# Editing a minibinder against a DUF1795 domain-containing protein

The target is a DUF1795 domain-containing protein from an unclassified Nostoc.

Target sequence: MNFKHLKQYRLLSSTAILVMGIATLTSLSFLRISQANQANPASTSGVNNQAVYTDRYGFKFSYSPTQFVVVSQSPQSGDTSAVGWIAIWTKQDYQKISGVYEGDYPPNVTISVHRNPQQLSLQKWIQQKDWIVDAKNFQQRTIGGHKGLFFTYRGLYEHENIIFKNPRDNNMILISFAKTNYDTSNDVVYRKAFNEAINSLKLANVAQRRSL

Starting binder: MILTDAEVSRLFVPILRDYLKDRDAGRLDAAVREEFRSAARELKRRAGNRRARNTVQRLIEEI

Predicted starting complex, target first:
Amino acid sequence: MNFKHLKQYRLLSSTAILVMGIATLTSLSFLRISQANQANPASTSGVNNQAVYTDRYGFKFSYSPTQFVVVSQSPQSGDTSAVGWIAIWTKQDYQKISGVYEGDYPPNVTISVHRNPQQLSLQKWIQQKDWIVDAKNFQQRTIGGHKGLFFTYRGLYEHENIIFKNPRDNNMILISFAKTNYDTSNDVVYRKAFNEAINSLKLANVAQRRSL
Amino acid sequence: MILTDAEVSRLFVPILRDYLKDRDAGRLDAAVREEFRSAARELKRRAGNRRARNTVQRLIEEI
Repeated sequence: MNFKHLKQYRLLSSTAILVMGIATLTSLSFLRISQANQANPASTSGVNNQAVYTDRYGFKFSYSPTQFVVVSQSPQSGDTSAVGWIAIWTKQDYQKISGVYEGDYPPNVTISVHRNPQQLSLQKWIQQKDWIVDAKNFQQRTIGGHKGLFFTYRGLYEHENIIFKNPRDNNMILISFAKTNYDTSNDVVYRKAFNEAINSLKLANVAQRRSL
Repeated sequence: MILTDAEVSRLFVPILRDYLKDRDAGRLDAAVREEFRSAARELKRRAGNRRARNTVQRLIEEI
């Protein structure tokens, strides 16, 4: 038997789970910490049917404020390059996460901002991230004059994603839709938010910087 | 022990990565598939989130 090839599968044995469970108890619900660090609500400049969220990292997007809540919070990744984290929740799901309840947190839409100090291309940046598993279905897309890369990956949920490099600062802007693939009503609603954010995305450009 | 979504994700991602590495290397056999299913079932048993449990179950059925 070759012990050098023991799989991560053995981490879920009863003994391994007890050890991991003990270590995990000190890292209780990230949503409780997020509730304590709630960011300011997005701009309400869109009257009656659309609101605009403007991010300090040089992008903005539209959403339907009658259906969704946009929350800026501390990055929720062990990836130290992460500097910004925006979650888009339905109002109903936001009530669940804003309470003291634990349990049934639905997958949603997120927008994360990552530094890119090595000035990697979109695809090379994706490939170096160990939390991006089985990245595939790469498609170049241009949205509002900005070149992005659509792709899928797997974590706990399947993710549909588009990533942009912000020309202003080289930061990566990753828009991600975590889907259930079985709860059709959930996935339809959040796909609407995902598509709306992508299709309305505006990045700051060099000409705007000069006018300040 | 009941796990949050973040805890489930942190445990599952390395297991999925190792399974997919075996797939890409052409090393998937019945034993490897069953080891993955066994690990995924244990994770499902401990997940406190219904959507997480259902998502893991669908993957077990695909494998």

Every structure and binding effect described here is computed, not measured.

## The binder's first helix and the target's N-terminal region

Is it good or bad for binding to put isoleucine in place of Leu11, in the binder's first helix, and phenylalanine in place of Leu59, in its third? Very good, the prediction says. Leu11 rests on the target's Met20, whereas Ile11 has no lasting partner, and position 59 only grazes the target's Arg154 either way. Neither contact explains the gain, but the pose shifts: the binder's Asp5 and Val13 reach the target's Leu156 and Gly155, and its Asp18 hydrogen-bonds to the target's Tyr9. With both edits, this candidate becomes the incumbent, the best design so far.

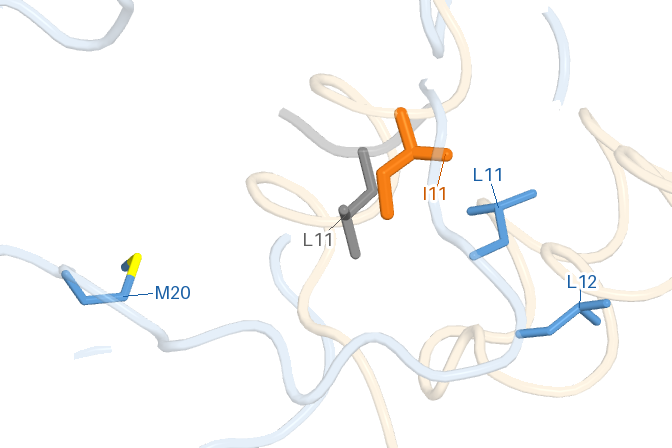
Isoleucine in place of Leu11 near the target's Leu11, Leu12 and Met20, with the old side chain gray, the new one orange and target residues blue. Here and below, any dashes link polar atoms that lie close in one sampled model; only those that persist from model to model count as bonds in the text.

Is the candidate with arginine in place of Pro14 and asparagine in place of Asp18 a weaker or stronger partner? Weaker, it is predicted. In the incumbent, both first-helix residues hydrogen-bond to the target's Tyr9, Pro14 through its backbone. Arg14 merely brushes the target's Ala16, and Asn18 finds no regular partner. The pose moves, and the binder's Asp5 also loses the target's Leu156 and Tyr157, so the damage may reach well along the helix.

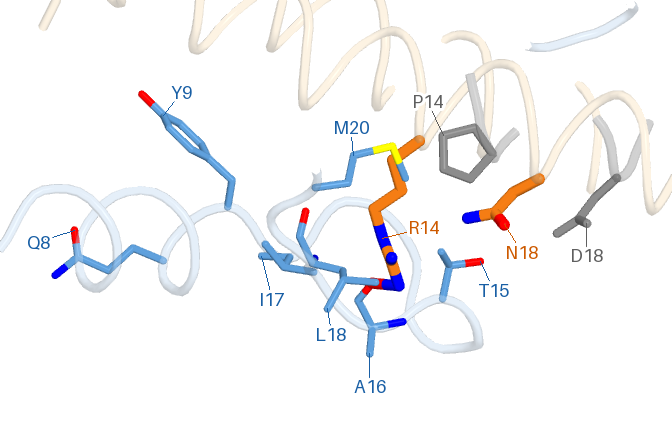
Arginine in place of Pro14 and asparagine in place of Asp18, with target residues including Gln8, Tyr9 and Ala16.

Do tyrosine in place of Pro14 and tryptophan in place of Ile15 make the binder bind better? No, predicted binding is far worse. Trp15 lies against the target's Tyr9 as isoleucine does, but Tyr14 exchanges the backbone hydrogen bond to that residue for contact with the target's Met20. The pose shifts, and the binder's Asp18 loses its bond to Tyr9 too. Two large neighboring rings may be more than this patch can accommodate.

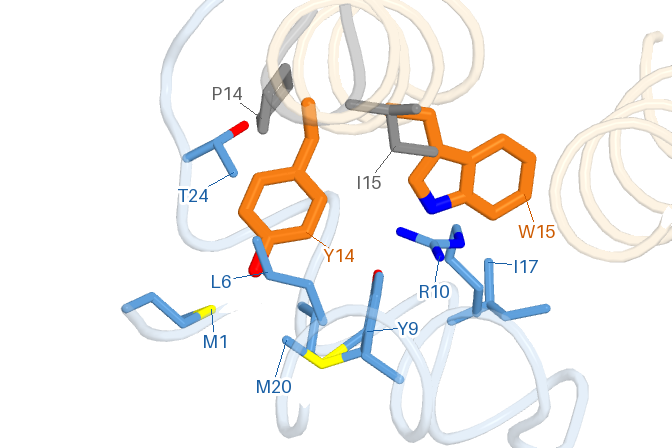
Tyrosine in place of Pro14 and tryptophan in place of Ile15, with target residues including Tyr9, Ile17 and Met20.

How do leucine in place of Glu7 and leucine in place of Ile11 change binding? They erode it severely in the prediction. In the incumbent, Glu7 just skims the target's Ile17, and Ile11 holds no consistent contact. The candidate cannot be placed on the target with confidence, so there are no new contacts to explain the result. Evidently, lightly engaged positions are not always free to change.

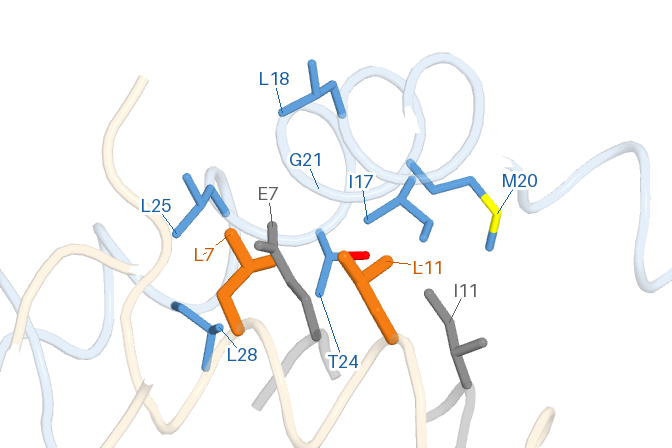
Leucine in place of both Glu7 and Ile11, with target residues including Ile17, Met20, Gly21 and Leu25.

## Around the target's Leu156 and Tyr157

Do glutamine in place of Glu7 and serine in place of Thr55 damage the interface? No, predicted binding benefits. Gln7 hydrogen-bonds to the backbone of the target's Gly21 and nestles against Gly21 and Leu25. Unlike glutamate, its amide can donate a hydrogen bond and brings no charge to this greasy stretch. In the third helix, Ser55 keeps threonine's packing and hydrogen bond with the target's Leu156, the latter to its backbone, and adds contact with Tyr157. Either edit could be responsible, and both pass into the new incumbent.

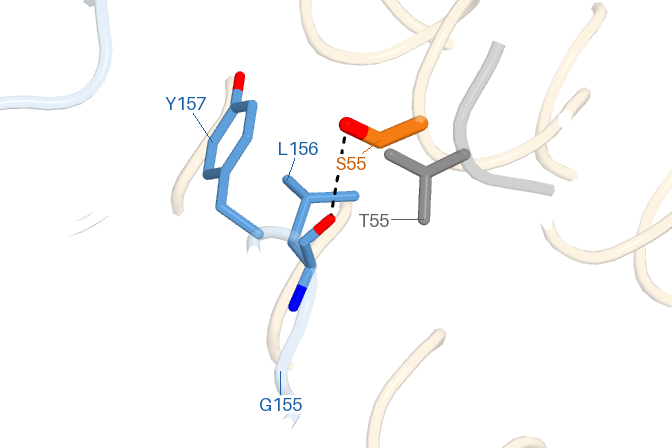
Serine in place of Thr55, beside the target's Gly155, Leu156 and Tyr157.

Is binding tighter or looser with glutamate in place of Asp5 and glutamine in place of Pro14? Looser, by the computation. Glu5, early in the first helix, keeps the hydrogen bond to the target's Tyr157 and moves its packing from Tyr105 to Leu156 and Tyr157. Gln14 preserves proline's contacts with the target's Tyr9. Little here explains the decline, although the binder's Arg51 loses its packing on the target's Tyr157 and Asn186. Proline's constraint on the helix shape may also matter.

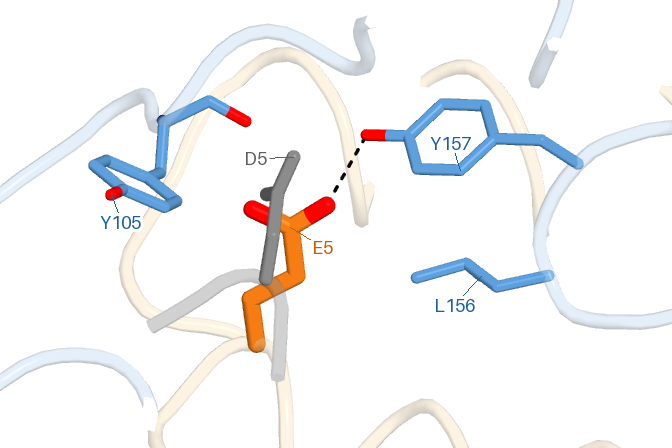
Glutamate in place of Asp5, beside the target's Tyr105, Leu156 and Tyr157.

## The faces of the binder's first and second helices

Are phenylalanine in place of Val13 and proline in place of Glu35 good or bad for binding? Bad, the model suggests. Val13 sits lightly against the target's Asp130, Trp131 and Val133, and the larger Phe13 packs against all three. In the second helix, however, Pro35 gives up glutamate's contact with the target's Phe3, and the binder's Phe36 leaves the target's Leu6. Proline lacks the backbone hydrogen that a helix uses for bonding, so distortion could outweigh the added packing.

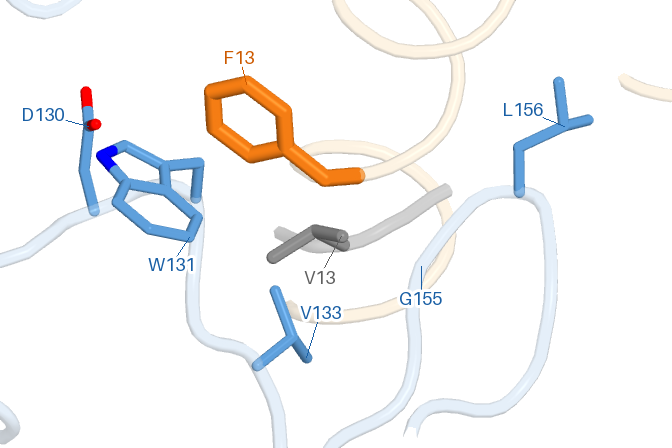
Phenylalanine in place of Val13, with the target's Asp130, Trp131, Val133, Gly155 and Leu156.

Does phenylalanine in place of both Ile11 and Ile15 make a weaker or stronger partner? A weaker one is expected. Ile11 hardly meets the target, whereas Phe11 settles on its Leu12 and Met20. Phe15 keeps the packing on the target's Tyr9 and adds a backbone hydrogen bond. Yet the binder's Arg51, over in the third helix, loses its salt bridge to the target's Asp183. Local gains may come at the expense of the fit elsewhere.

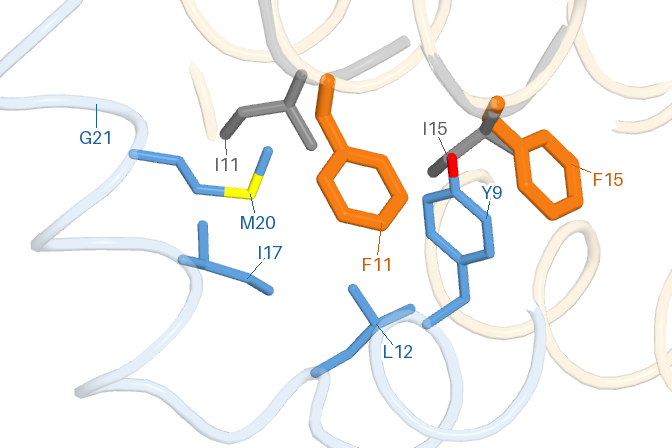
Phenylalanine in place of Ile11 and Ile15, with target residues including Tyr9, Leu12 and Met20.

Does the binder hold on better with asparagine in place of both Asp22 and Glu62? No, its computed binding is worse. Asp22, late in the first helix, only grazes the target's Leu6, while Glu62, at the end of the third, forms a salt bridge with the target's Arg154. Neither asparagine keeps a dependable contact. The lost bridge is the likelier cause, since a shorter, neutral side chain cannot supply the charge pairing.

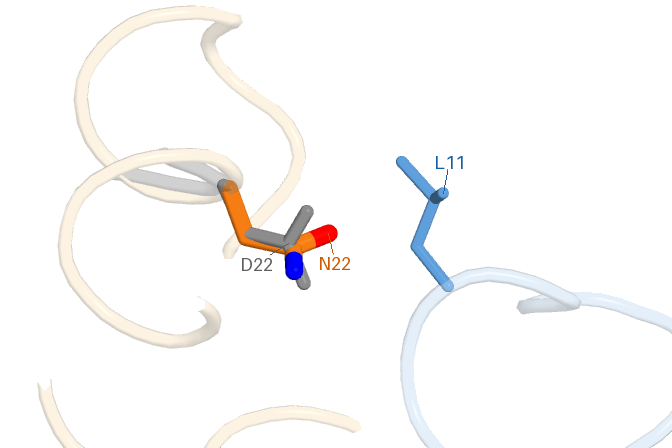
Asparagine in place of Asp22 near the target's Leu11, with the old binder laid onto the new pose.

What happens to binding with isoleucine in place of Asp5 and threonine in place of Arg10? It is predicted to decline. Ile5 still touches the target's Tyr105, but its hydrocarbon side chain cannot hydrogen-bond to Tyr157. Thr10 stays against the target's Thr24 but loses arginine's hydrogen bond to Ser27. Each edit thus keeps some packing while giving up a polar contact, and either might be costly.

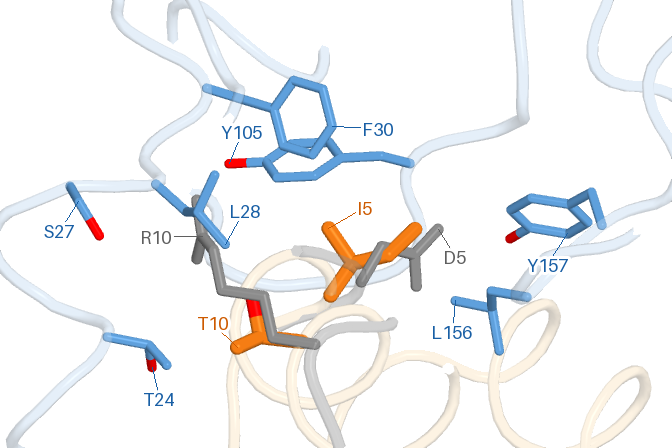
Isoleucine in place of Asp5 and threonine in place of Arg10, with target residues including Thr24, Ser27, Tyr105 and Tyr157.

Do glutamate in place of Arg10 and valine in place of Arg46 harm the interface? No, predicted binding holds about level, and the incumbent stays. Glu10 lets go of the target's Thr24 and Ser27. Val46, in the second helix, loses arginine's hydrogen bond to the target's Ser14 and scarcely reaches Ile17. These arginine contacts look dispensable, which points suspicion toward Ile5 in the previous candidate without proving the case.

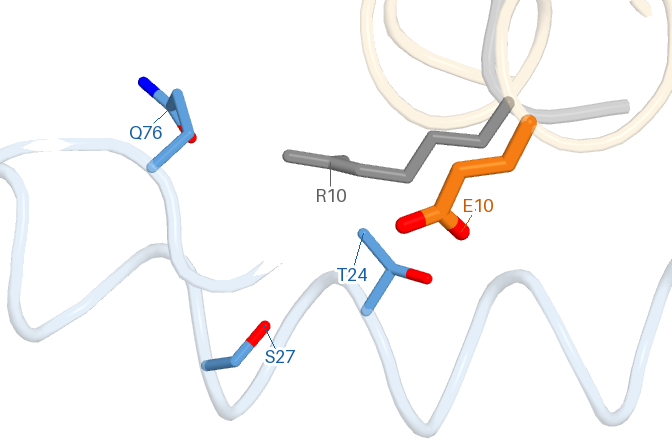
Glutamate in place of Arg10, with the target's Thr24, Ser27 and Gln76.

## The binder's third helix and the target's Arg154 and Tyr182

Is binding tighter or looser after lysine in place of Arg46 and tryptophan in place of Phe59? Much looser, as modelled. Lys46 leaves the target's Ser14 for Ile17. Trp59 packs against the target's Arg154, which phenylalanine only skims, and hydrogen-bonds to the backbone of Gly155. Meanwhile, the binder's Asp18, Val32 and Phe36 lose contacts near the target's N-terminus. Since the Ser14 bond has already been lost without apparent cost, the bulkier tryptophan is the likelier suspect, despite its new contacts.

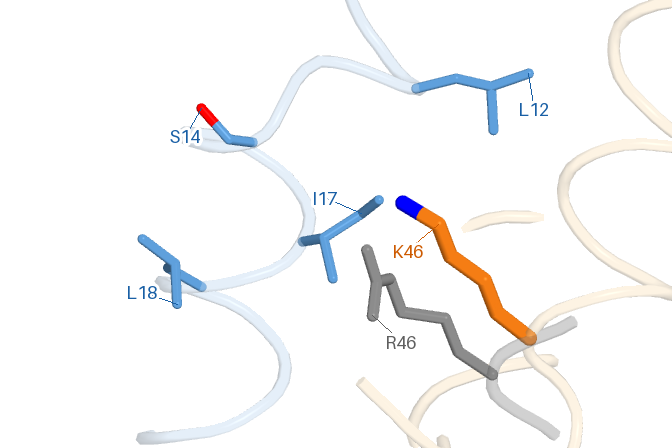
Lysine in place of Arg46, with the target's Leu12, Ser14, Ile17 and Leu18.

Are glutamate in place of Asp5 and tyrosine in place of Asn54 good or bad for binding? Good, according to the prediction. Glu5 retains the hydrogen bond to the target's Tyr157, and its longer side chain lies against Pro106, Leu156 and Tyr157. Tyr54 gives up asparagine's hydrogen bond to the target's Tyr182 but spreads its ring across Asn181 and Tyr182. As the pose shifts, the binder's Thr4 bonds to the target's Asp104, and its Arg50 meets Tyr182. Glu5 also appears in an earlier, weaker candidate, so its own contribution is uncertain. Both edits enter the new incumbent.

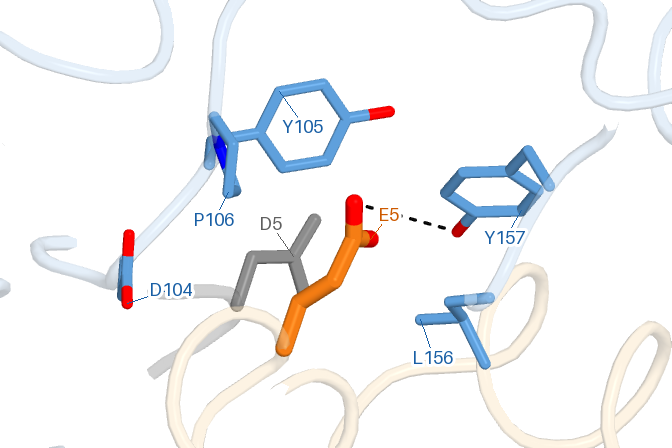
Glutamate in place of Asp5, with the target's Asp104, Tyr105, Pro106, Leu156 and Tyr157.

Is the candidate with isoleucine in place of Arg50 and glutamine in place of Glu62 a weaker or stronger partner? Far weaker, it appears from the model. Ile50 touches the target's Gly103 instead of Tyr182. Gln62 meets Tyr182 but loses the salt bridge to the target's Arg154. The pose changes, and the binder's Thr4 loses its hydrogen bond to the target's Asp104. This is another decline with a neutral amide at position 62, supporting a role for the charge.

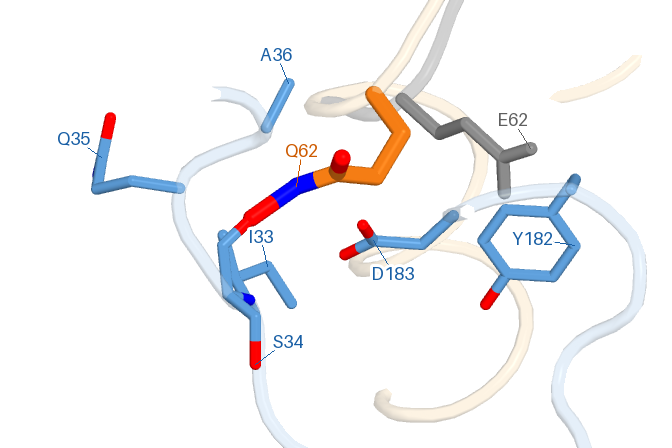
Glutamine in place of Glu62, with target residues including Tyr182 and Asp183 and the old binder laid onto the new pose.

Do arginine in place of Leu16 and serine in place of Arg50 improve binding? No, computed binding drops sharply. Leu16, in the first helix, packs against the target's Val133, Arg154 and Gly155. Arg16 bonds to the Gly155 backbone, but loses Val133 and brings positive charge next to Arg154. Little Ser50 hardly reaches the target's Tyr182, and the binder's Arg51 loses its hydrogen bonds to the target's Pro106 and Tyr157 in the shifted pose. Repulsion and lost packing could both contribute.

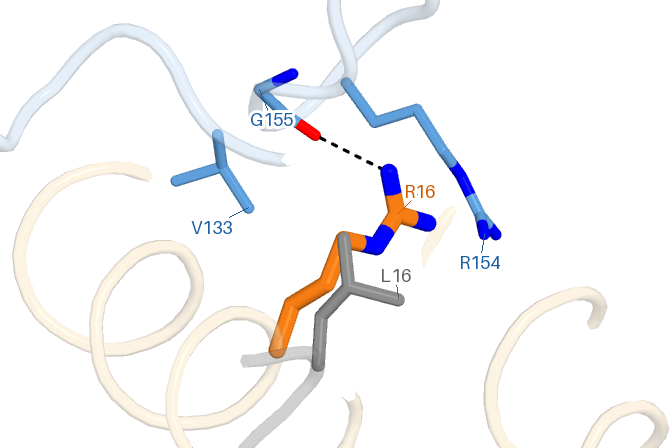
Arginine in place of Leu16, beside the target's Val133, Arg154 and Gly155.

## What the target wants from a binder

The best design carries Glu5, Gln7, Ile11, Tyr54, Ser55 and Phe59. It is predicted to bind far better than the starting binder, with a confidently modelled interface.

Final binder: MILTEAQVSRIFVPILRDYLKDRDAGRLDAAVREEFRSAARELKRRAGNRRARYSVQRFIEEI

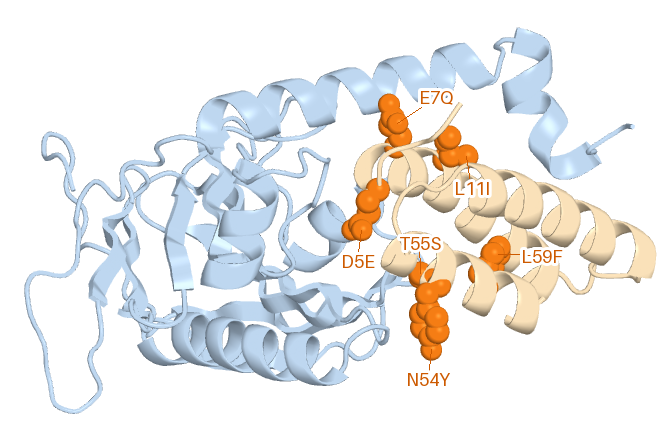
The final complex, with the target pale blue, the binder pale orange and the side chains that differ from the start as orange spheres.

Because the edits come in pairs, these preferences are inferences. The predictions favor nonpolar cover for the target's Gly155, Leu156 and Val133, supplied by the binder's Val8, Phe12 and Leu16. Around that patch, they favor polar partners: an acid at binder position 5 for the target's Tyr157, a small hydroxyl at 55 for the Leu156 backbone, and glutamate at 62 for Arg154.

The binder's Arg50, Arg51 and Tyr54 offer long or aromatic side chains to the target's Tyr182, with Arg51 also hydrogen-bonding to Pro106, Asn108 and Tyr157. Toward the target's N-terminus, the favored design has neutral Gln7 and Ile11 against the target's Ile22, and Pro14 against its Tyr9.

The predictions argue against replacing the binder's Pro14, Arg50 or Glu62, and against positive charge at 16 or proline at 35. They also discourage larger rings at 11, 13, 15 and 59, where the candidates tried are modelled as weaker even when they make new contacts.